# Antibody swaps against a DUF2442 protein

The binder covers a stretch of β-strands on its target, a DUF2442 domain-containing protein from Eubacteriales, along with a neighboring helix and loop. This surface mixes nonpolar and charged side chains.

Target sequence: MKIRMVGTHWEGDDLSGIFLDITFSNEQTVLLPLTEKAHDLAFTELLEDDRICRPKTDGDRVYWVGGPSLSCAEILQMVRGNSG

Starting antibody Fv: VH: EVQLQQSGTVLARPGTSVKMSCKASGYIFTDYSIHWVKQRPGQGLEWIGSINPRKGKTNYKQKFKGKAKLTAVTSASTAYMEVNSLTNEDSAVYYCTRSGPNHSLLYWGQGTLVTVSA VL: DIQMTQTTSSLSASLGDRVTIGCRASQDIKDWLNWYQQKPDGAVRLLIYYTDELLSGVPSRFSGSGSGTHFSLTISNLEQEDIGTYFCHQSYSGVPTFGSGTKLEIK

In silico complex, binder last:
């Protein structure tokens, strides 16, 4: 299963609720909150110049240019942990 | 695949109300907001408002507050818009659309034509 | 409300041409600018979000650029299927607004 598309999603105008909006190759969609990464400096630095708004994918991961990445496996693990 | 299926054409008299529907499929309905957009004949697109179906929170363009009412029924995966006190200015195609990345409008319904005439 | 201005209301071009459609915001919207295509039958689709992020499945001849208050959509190597009306849209504020549209015709 590959990542087909990624972007960011907010509830209204408030950046405190930032999610990755991920579409997989099977058309399944996921909203992944970034709360687990709030203590990770590589991710908190993405708030500079709104870099967090430009996630990319190569099909196997989500990444930020010059920044951190999340593999499909990490994303799926975060989704499962998030749903409890 | 994601689909937004809108209700059919409405012929209405001035002073009445219309309630149109937008049935969503192919995704988790409560995960994304539904937006409504108006297009008068030969005119551009005008944002009306949005609803977050998880909590029913709405946001409206000022001119549509009290004119349009947005609701959602999560068990039916359906969003609704009611437009009251119809006038000729309300004759338009109305689109529902689902939010996408970076507050874009990613998936669009086919539109509902409303014609208001005496 | 933030006003979005597309000064060119219609544009006629030939197959294979490169066309550029402009959009101006009444205030700084950073990169929160999206582009939509409406086909003659009324169908609307997203082409580009966040100024220059091309949606999956949209041909690479479409590109976006700009920042702040000035934005453009470029279509290189124009094809017959590109006929339609193009709208810019700001999603910066809690009251999103569209430009008036630019109708593209093939001569």
């Amino acid at each position: 299963m590959k990542i087909r598309m990624v972007g960011t999603h907010w509830e209204g105008d408030d950046l405190s609720g930032i999610f990755l909006d991920i579409t997989f190759s099977n058309e399944q969609t996921v909203l992944l909150p970034l709360t687990e990464k709030a203590h990770d400096l590589a991710f908190t630095e993405l708030l500079e110049d709104d870099r967090i708004c430009r996630p990319k994918t190569d099909g196997d991961r989500v990444y930020w240019v010059g920044g951190p990445s999340l593999s499909c496996a990490e994303i799926l693990q975060m989704v499962r942990g998030n749903s409890g | 695949e994601v689909q937004l299926q809108q209700s059919g054409t409405v012929l209405a008299r001035p002073g009445t109300s219309v309630k149109m529907s937008c049935k969503a499929s192919g995704y988790i309905f409560t995960d994304y907001s539904i937006h409504w957009v108006k297009q008068r004949p030969g005119q551009g697109l005008e944002w009306i408002g949005s609803i977050n179906p998880r909590k029913g929170k709405t946001n409206y363009k000022q001119k549509f507050k009290g004119k349009a009412k947005l609701t959602a029924v999560t068990s039916a995966s359906t969003a609704y818009m009611e437009v009251n006190s119809l006038t000729n200015e309300d004759s338009a195609v109305y689109y529902c659309t689902r939010s996408g990345p970076n507050h874009s409008l990613l998936y669009w319904g086919q539109g509902t034509l409303v014609t208001v005439s005496a | 409300d933030i006003q979005m201005t597309q000064t060119t209301s219609s544009l006629s071009a030939s197959l294979g041409d490169r066309v550029t459609i402009g959009c101006r915001a009444s205030q700084d919207i950073k990169d929160w600018l999206n582009w939509y295509q409406q086909k003659p039958d009324g169908a609307v689709r997203l082409l580009i979000y966040y100024t220059d992020e091309l949606l999956s499945g949209v041909p690479s001849r479409f590109s976006g650029s700009g920042s702040g208050t000035h934005f453009s959509l470029t279509i290189s190597n124009l094809e017959q299927e590109d006929i339609g009306t193009y709208f810019c849209h700001q999603s910066y504020s809690g009251v999103p607004t569209f430009g008036s549209g630019t109708k593209l015709e093939i001569k």

Nothing here is measured: the structures and the effects on binding all come from prediction. Numbering runs sequentially along each chain, without an antibody scheme. Binder residues are marked heavy or light, and unmarked residues are the target's. Each trial is compared with the working design, the best so far.

## Heavy Asn102→Met / light Asp31→Gly / light Glu53→Asp

What happens when heavy Asn102, hydrogen-bonded to Thr8 and Cys53, changes together with light Asp31, salt-bridged to Arg54, and light Glu53, salt-bridged to Arg54 and Lys56?

Computed binding goes down sharply, and the starting design stays. The variant cannot be placed reliably on the target. Removing one acid and shortening another may weaken the hold on this basic patch.

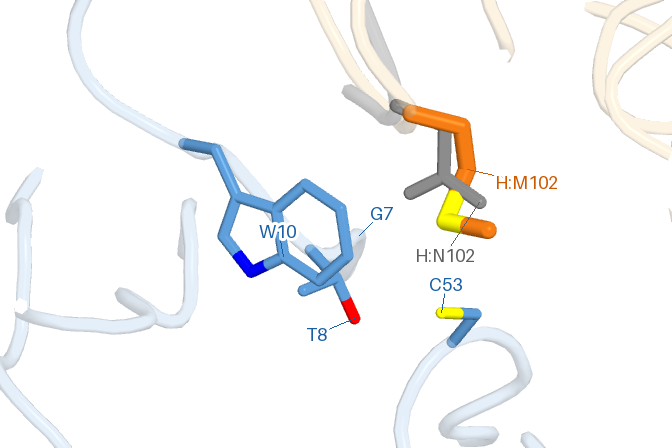
Heavy Asn102→Met near Thr8, Trp10 and Cys53, with the old side chain gray, the new one orange and target residues blue. These views use one predicted model apiece and draw its polar contacts as dashes; the text follows the consensus of the predictions, so the two can differ.

## Heavy Pro101→Phe / heavy Asn102→Leu / light Leu55→Val

Heavy Pro101 rests on Gly7, heavy Asn102 bonds to Thr8 and Cys53, and light Leu55 meets Met5. How do these nonpolar replacements fare?

They come out ahead in the prediction and are all carried forward. Heavy Phe101 spreads across Met5, Val6, Gly7 and Asp21. Heavy Leu102 keeps the backbone bond to Thr8 and nestles against Trp10 and Cys53, while light Val55 only grazes Met5. Heavy Arg98 also gains a salt bridge to Asp21. Broader coverage of the strands plausibly helps, though no swap is tested alone.

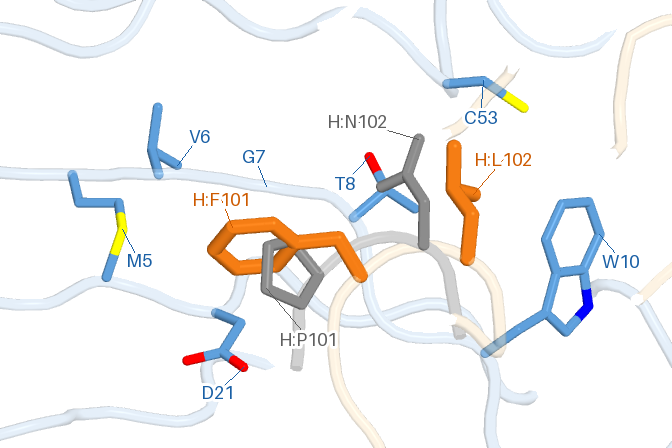
Heavy Pro101→Phe / heavy Asn102→Leu with Met5, Gly7, Thr8, Trp10 and Asp21.

## Heavy Tyr32→Leu / heavy Ser99→Tyr / heavy Phe101→His

What if the rings are redistributed? Heavy Tyr32 contacts His9, Asp21 and Leu31, heavy Ser99 brushes His9, and heavy Phe101 covers Met5 through Gly7 and Asp21.

The swaps are predicted to destabilize the complex greatly and are dropped. Heavy Tyr99 leans on His9, but heavy Leu32 loses Asp21, and the smaller, more polar heavy His101 loses Met5 and Val6. Those losses probably outweigh the gain.

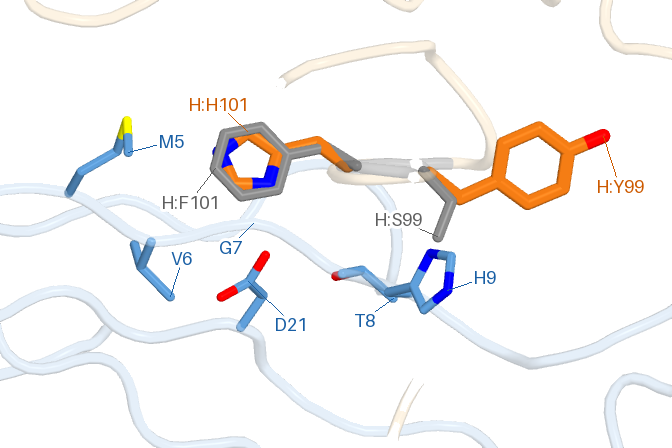
Heavy Ser99→Tyr / heavy Phe101→His beside Met5, Val6, His9 and Asp21.

## Heavy Tyr107→Val / light Asp52→Glu

Heavy Tyr107 only skims Met5, and light Asp52 pairs with Arg54. What do a smaller side chain and a longer acid do?

The variant falls far behind in the prediction, with no dependable binding position, and is set aside. Since the charge is preserved, the old contacts offer little explanation.

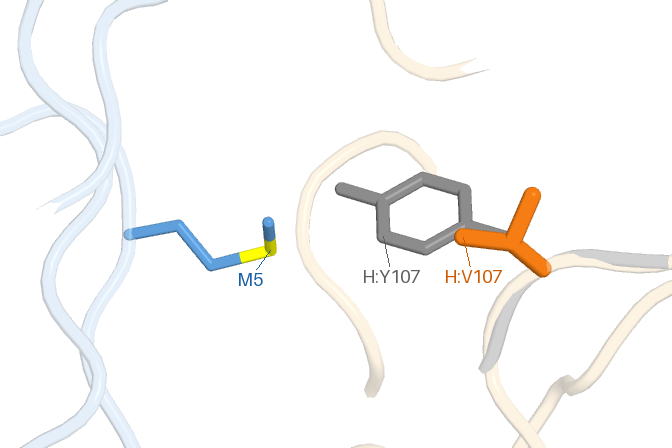
Heavy Tyr107→Val near Met5, with the variant overlaid on the earlier pose.

## Heavy Gly100→Ser / heavy Leu102→Met

How does heavy CDR3 respond to changes at heavy Gly100, whose backbone bonds to His9, and heavy Leu102, which sits against Thr8, Trp10 and Cys53?

Computed binding goes up, and both swaps join the working design. The contacts stay the same, so they don't explain the gain; flexible methionine may fit more snugly, or serine may steady the loop. Heavy Met102, also present in the first trial, is evidently tolerated in this setting.

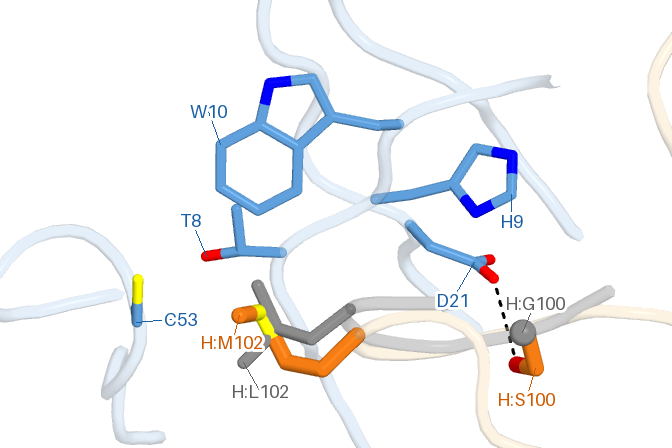
Heavy Gly100→Ser / heavy Leu102→Met among Thr8, His9, Trp10 and Cys53.

## Light Tyr50→Arg / light Asp52→Leu

Light Tyr50 hydrogen-bonds to Asp50 and lies against Cys53 and Arg54, while light Asp52 salt-bridges Arg54. What follows from a more positive loop?

The pair is expected to hurt badly and is not kept. Light Arg50 forms a salt bridge with Asp50 but sits close to the like-charged Arg54, which light Leu52 hardly reaches. Repulsion and the missing ring are likely costs.

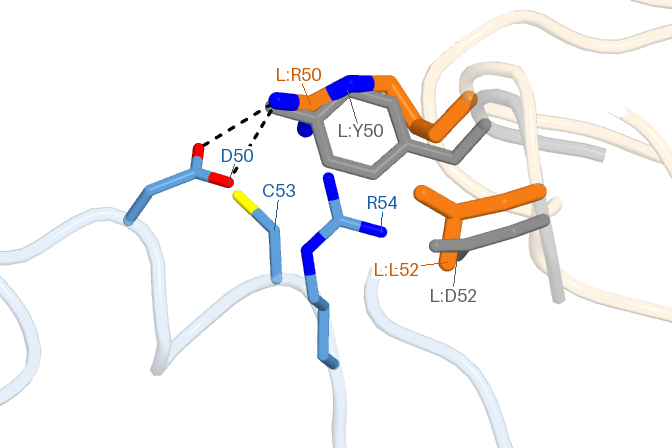
Light Tyr50→Arg / light Asp52→Leu facing Asp50, Cys53 and Arg54.

## Heavy Asp31→Arg / light Asp52→Glu / light Ser56→Asp

What do new charged side chains bring where heavy Asp31 touches Leu31, light Asp52 pairs with Arg54, and light Ser56 meets Met5?

Computed binding goes down, so the working design stands. Yet heavy Arg31 still touches Leu31, light Glu52 keeps the bridge to Arg54, and light Asp56 adds one to Arg4. These contacts leave the decline unexplained.

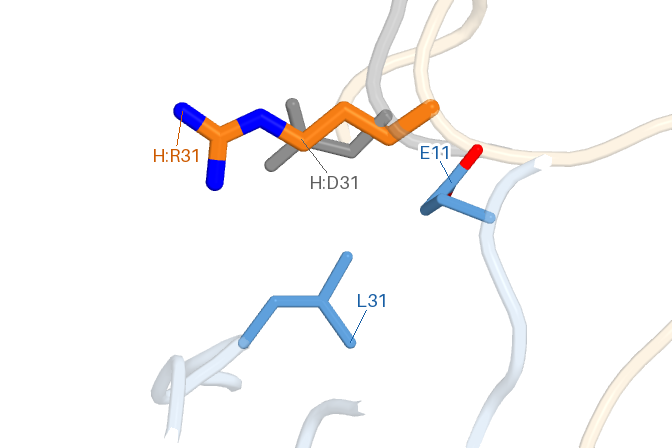
Heavy Asp31→Arg near Glu11 and Leu31.

## Heavy Phe101→Pro / light Glu53→Asp

Heavy Phe101 spans Met5, Val6, Gly7 and Asp21, and light Glu53 reaches both Arg54 and Lys56. What happens when both shrink?

The variant comes out far behind in the prediction and is discarded. Heavy Pro101 retains only Met5 and Gly7, light Asp53 loses Lys56, and light Tyr50 loses its bond to Asp50. Reach appears to matter, at one site or both.

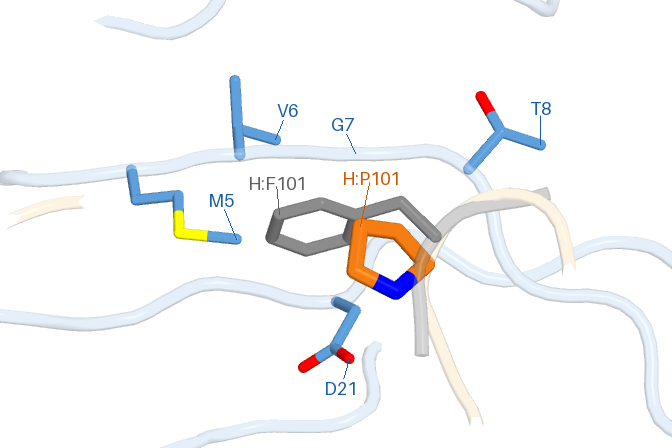
Heavy Phe101→Pro over Met5, Val6, Gly7 and Asp21.

## Light Tyr50→Asp / light Ser56→Asp

How do acids fare in place of light Tyr50, which contacts Asp50, Cys53 and Arg54, and light Ser56, which meets Met5?

They are predicted to destabilize the complex severely and are left out. No trustworthy arrangement emerges. Light Asp50 would lack the ring's broad surface and might repel the target's own Asp50.

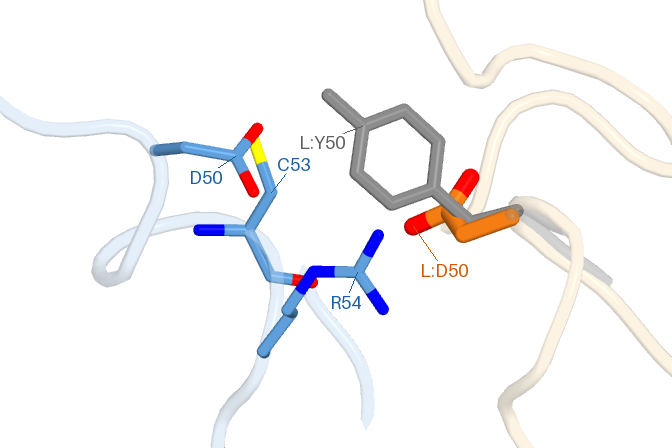
Light Tyr50→Asp by Asp50, Cys53 and Arg54, superimposed on the earlier pose.

## Heavy Tyr107→Gln

Heavy Tyr107 makes only glancing contact with Met5 and Thr23. What does glutamine do there?

Computed binding drops steeply, the docking becomes uncertain, and tyrosine stays. This lone swap shows that a marginal contact can belong to an important residue. The ring may support heavy CDR3 or the pairing of the chains, which would also fit the valine trial.

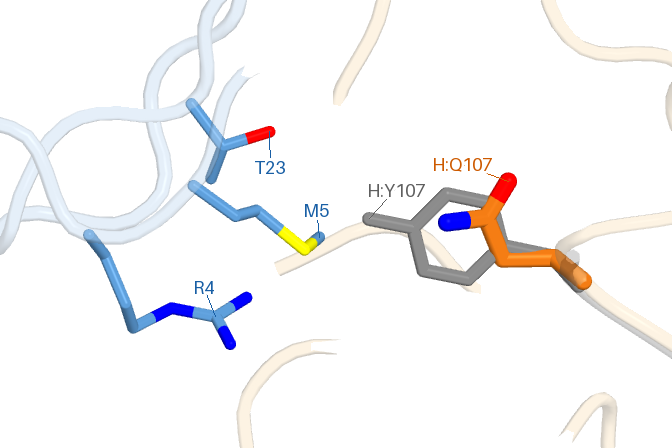
Heavy Tyr107→Gln near Arg4, Met5 and Thr23, overlaid on the earlier pose.

## Light Asp52→Phe

What if light Asp52, salt-bridged to Arg54, becomes an uncharged ring?

The swap is expected to help, and it enters the working design. Light Phe52 lies against Arg54. An aromatic face can pair well with arginine's flat, charged end, perhaps better than an exposed acid that must compete with water. Leucine, tried earlier, offers no such face.

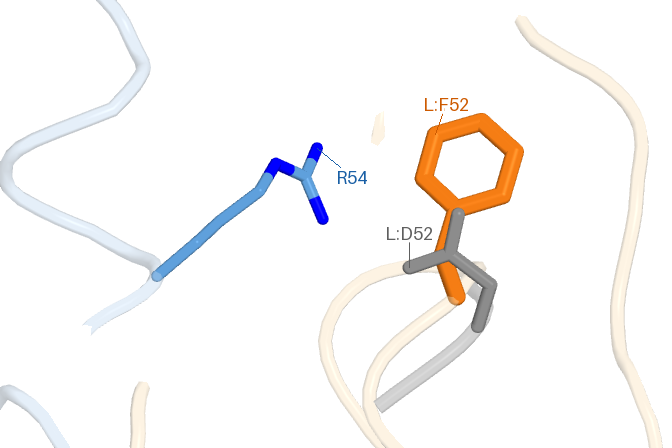
Light Asp52→Phe beside Arg54.

## Heavy Arg98→His / heavy Phe101→Ser / heavy His103→Trp

Heavy Arg98 salt-bridges Asp21, heavy Phe101 covers Met5 through Gly7, and heavy His103 rests on Trp10. How does the loop take all three swaps?

It lands far behind in the prediction, without a credible placement, and none is kept. Histidine probably cannot sustain the bridge, serine covers little surface, and tryptophan may crowd Trp10, but their effects cannot be separated.

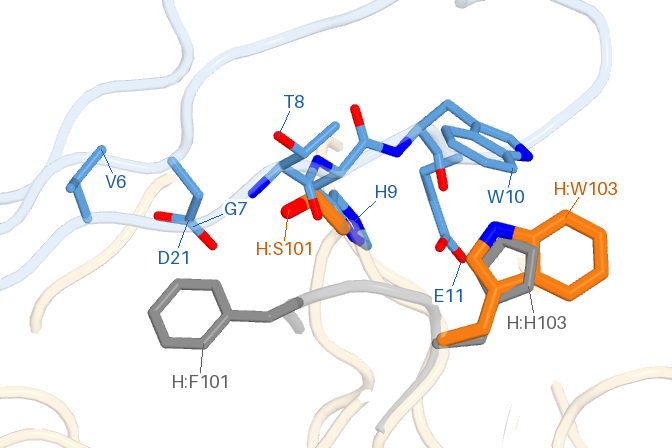
Heavy Phe101→Ser / heavy His103→Trp near Val6, Gly7, Trp10 and Asp21, superimposed on the earlier pose.

## Heavy Lys57→Arg / light Tyr49→Thr / light Tyr50→Glu

What comes of changing heavy Lys57, paired with Asp13, light Tyr49, which brushes Val6 and Gly7, and light Tyr50, set against Asp50, Cys53 and Arg54?

The set is expected to hurt greatly and is dropped. The complex is too uncertain to read contacts from. Again, losing a ring and placing an acid near Asp50 may contribute.

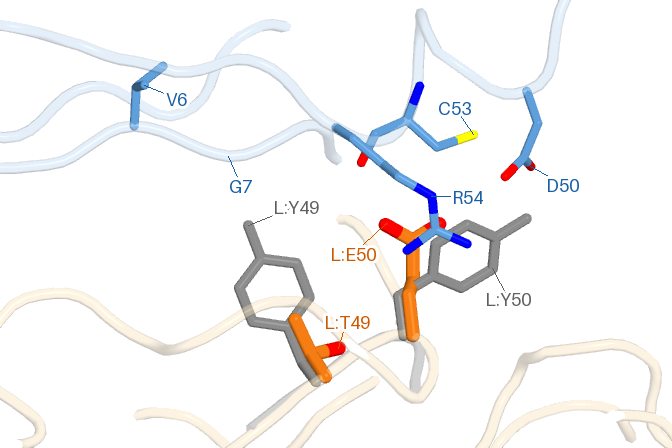
Light Tyr49→Thr / light Tyr50→Glu near Val6, Asp50 and Arg54, overlaid on the earlier pose.

## Heavy Tyr32→Phe / heavy Asn52→Asp / light Thr51→Ala / light Val55→Leu

Heavy Tyr32 touches His9 and Leu31 and hydrogen-bonds to Asp21, while the other three have no steady target contact. What is their combined effect?

The swaps are predicted to stabilize the complex, and all are adopted. Heavy Phe32 keeps the ring contacts without the hydrogen bond, light Leu55 grazes Met5, and heavy Asp52 and light Ala51 remain without a steady partner. Heavy Lys57 loses its bridge to Asp13. The hydroxyl seems dispensable, but the source of the gain is unclear.

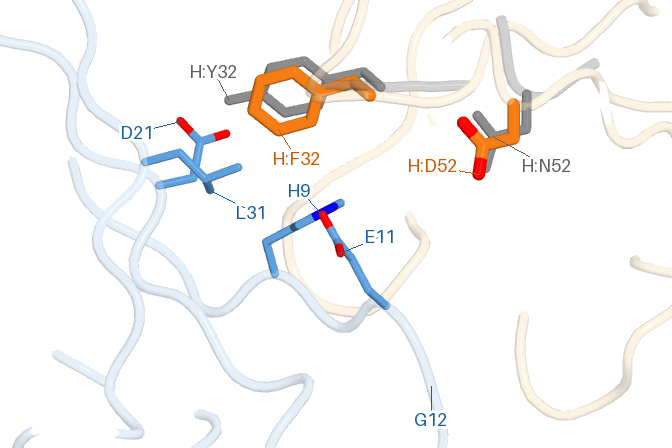
Heavy Tyr32→Phe / heavy Asn52→Asp with His9, Glu11, Asp21 and Leu31.

## Heavy Ser100→Gly / heavy Met102→Leu / light Phe52→Asp

Heavy Ser100 now bonds to Asp21, heavy Met102 contacts Thr8, Trp10 and Cys53, and light Phe52 lies on Arg54. What if earlier residues return?

Computed binding goes down, and the working design is retained. Heavy Gly100 bonds to His9 instead, heavy Leu102 keeps the same partners, and light Asp52 regains its salt bridge. New hydrogen bonds form to Glu11, while light Tyr50 loses its backbone bond to Arg54. The result agrees with the earlier gains at these positions.

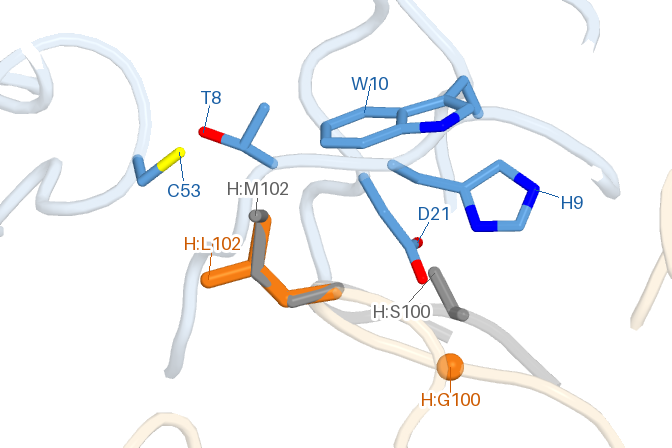
Heavy Ser100→Gly / heavy Met102→Leu among Thr8, His9, Trp10, Asp21 and Cys53.

## Heavy Phe32→Leu / light Tyr50→Ile / light Leu55→Phe

Heavy Phe32 touches His9, Asp21 and Leu31, light Tyr50 engages Asp50, Cys53 and Arg54, and light Leu55 skims Met5. How does this exchange of aromatic and branched side chains fare?

It finishes far behind in the prediction, with no reliable fit, and is not adopted. Branched side chains may be poor substitutes for flat rings here, although the added bulk of light Phe55 could also interfere.

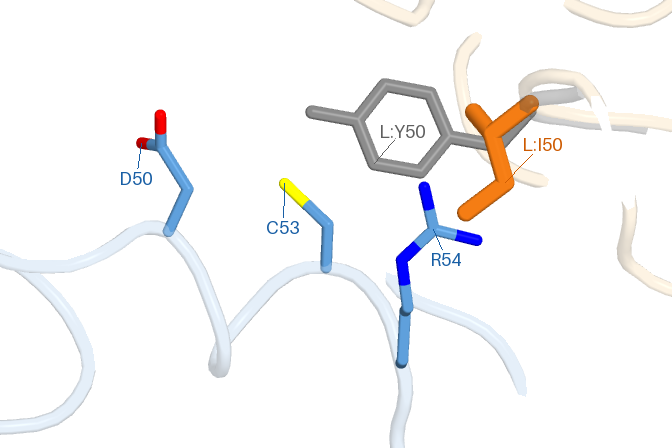
Light Tyr50→Ile near Asp50, Cys53 and Arg54.

## The resulting design and what the target wants

The best design carries heavy Tyr32→Phe / heavy Asn52→Asp / heavy Gly100→Ser / heavy Pro101→Phe / heavy Asn102→Met / light Thr51→Ala / light Asp52→Phe. It comes out far ahead of the start in the prediction, with a confidently modelled interface.

Final sequence: VH: EVQLQQSGTVLARPGTSVKMSCKASGYIFTDFSIHWVKQRPGQGLEWIGSIDPRKGKTNYKQKFKGKAKLTAVTSASTAYMEVNSLTNEDSAVYYCTRSSFMHSLLYWGQGTLVTVSA VL: DIQMTQTTSSLSASLGDRVTIGCRASQDIKDWLNWYQQKPDGAVRLLIYYAFELLSGVPSRFSGSGSGTHFSLTISNLEQEDIGTYFCHQSYSGVPTFGSGTKLEIK

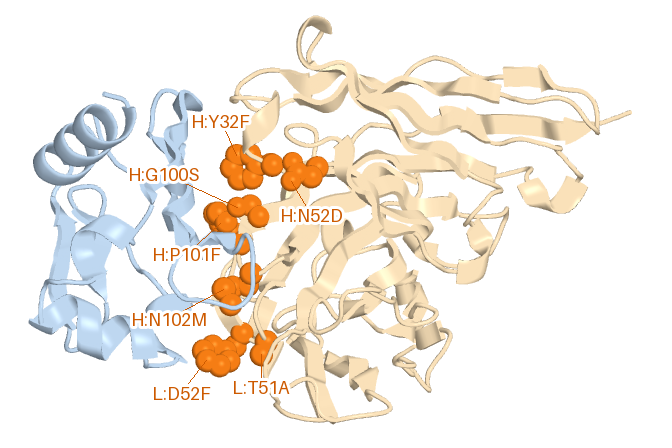
The whole final complex, with the target pale blue, the binder pale orange and side chains that differ from the start as orange spheres.

Along the strands, the predictions favor broad nonpolar side chains: heavy Phe101 over Met5 through Gly7, heavy Met102 against Trp10 and Cys53 with its backbone bonded to Thr8, and a ring at heavy position 32 against His9 and Leu31. Heavy Arg98 and heavy Ser100 supply polar partners for Asp21, and heavy His103 holds Trp10.

Around Arg54, they favor rings alongside acids: light Tyr50, which also bonds to Asp50, light Phe52, and light Glu53, long enough to reach Lys56 too.

They argue against replacing heavy Tyr107, however slight its contact. With less certainty, since the swaps come in groups, they also disfavor replacing light Tyr50, shrinking heavy Phe101, shortening light Glu53 or putting leucine at heavy position 32. An added salt bridge is no guarantee of better predicted binding.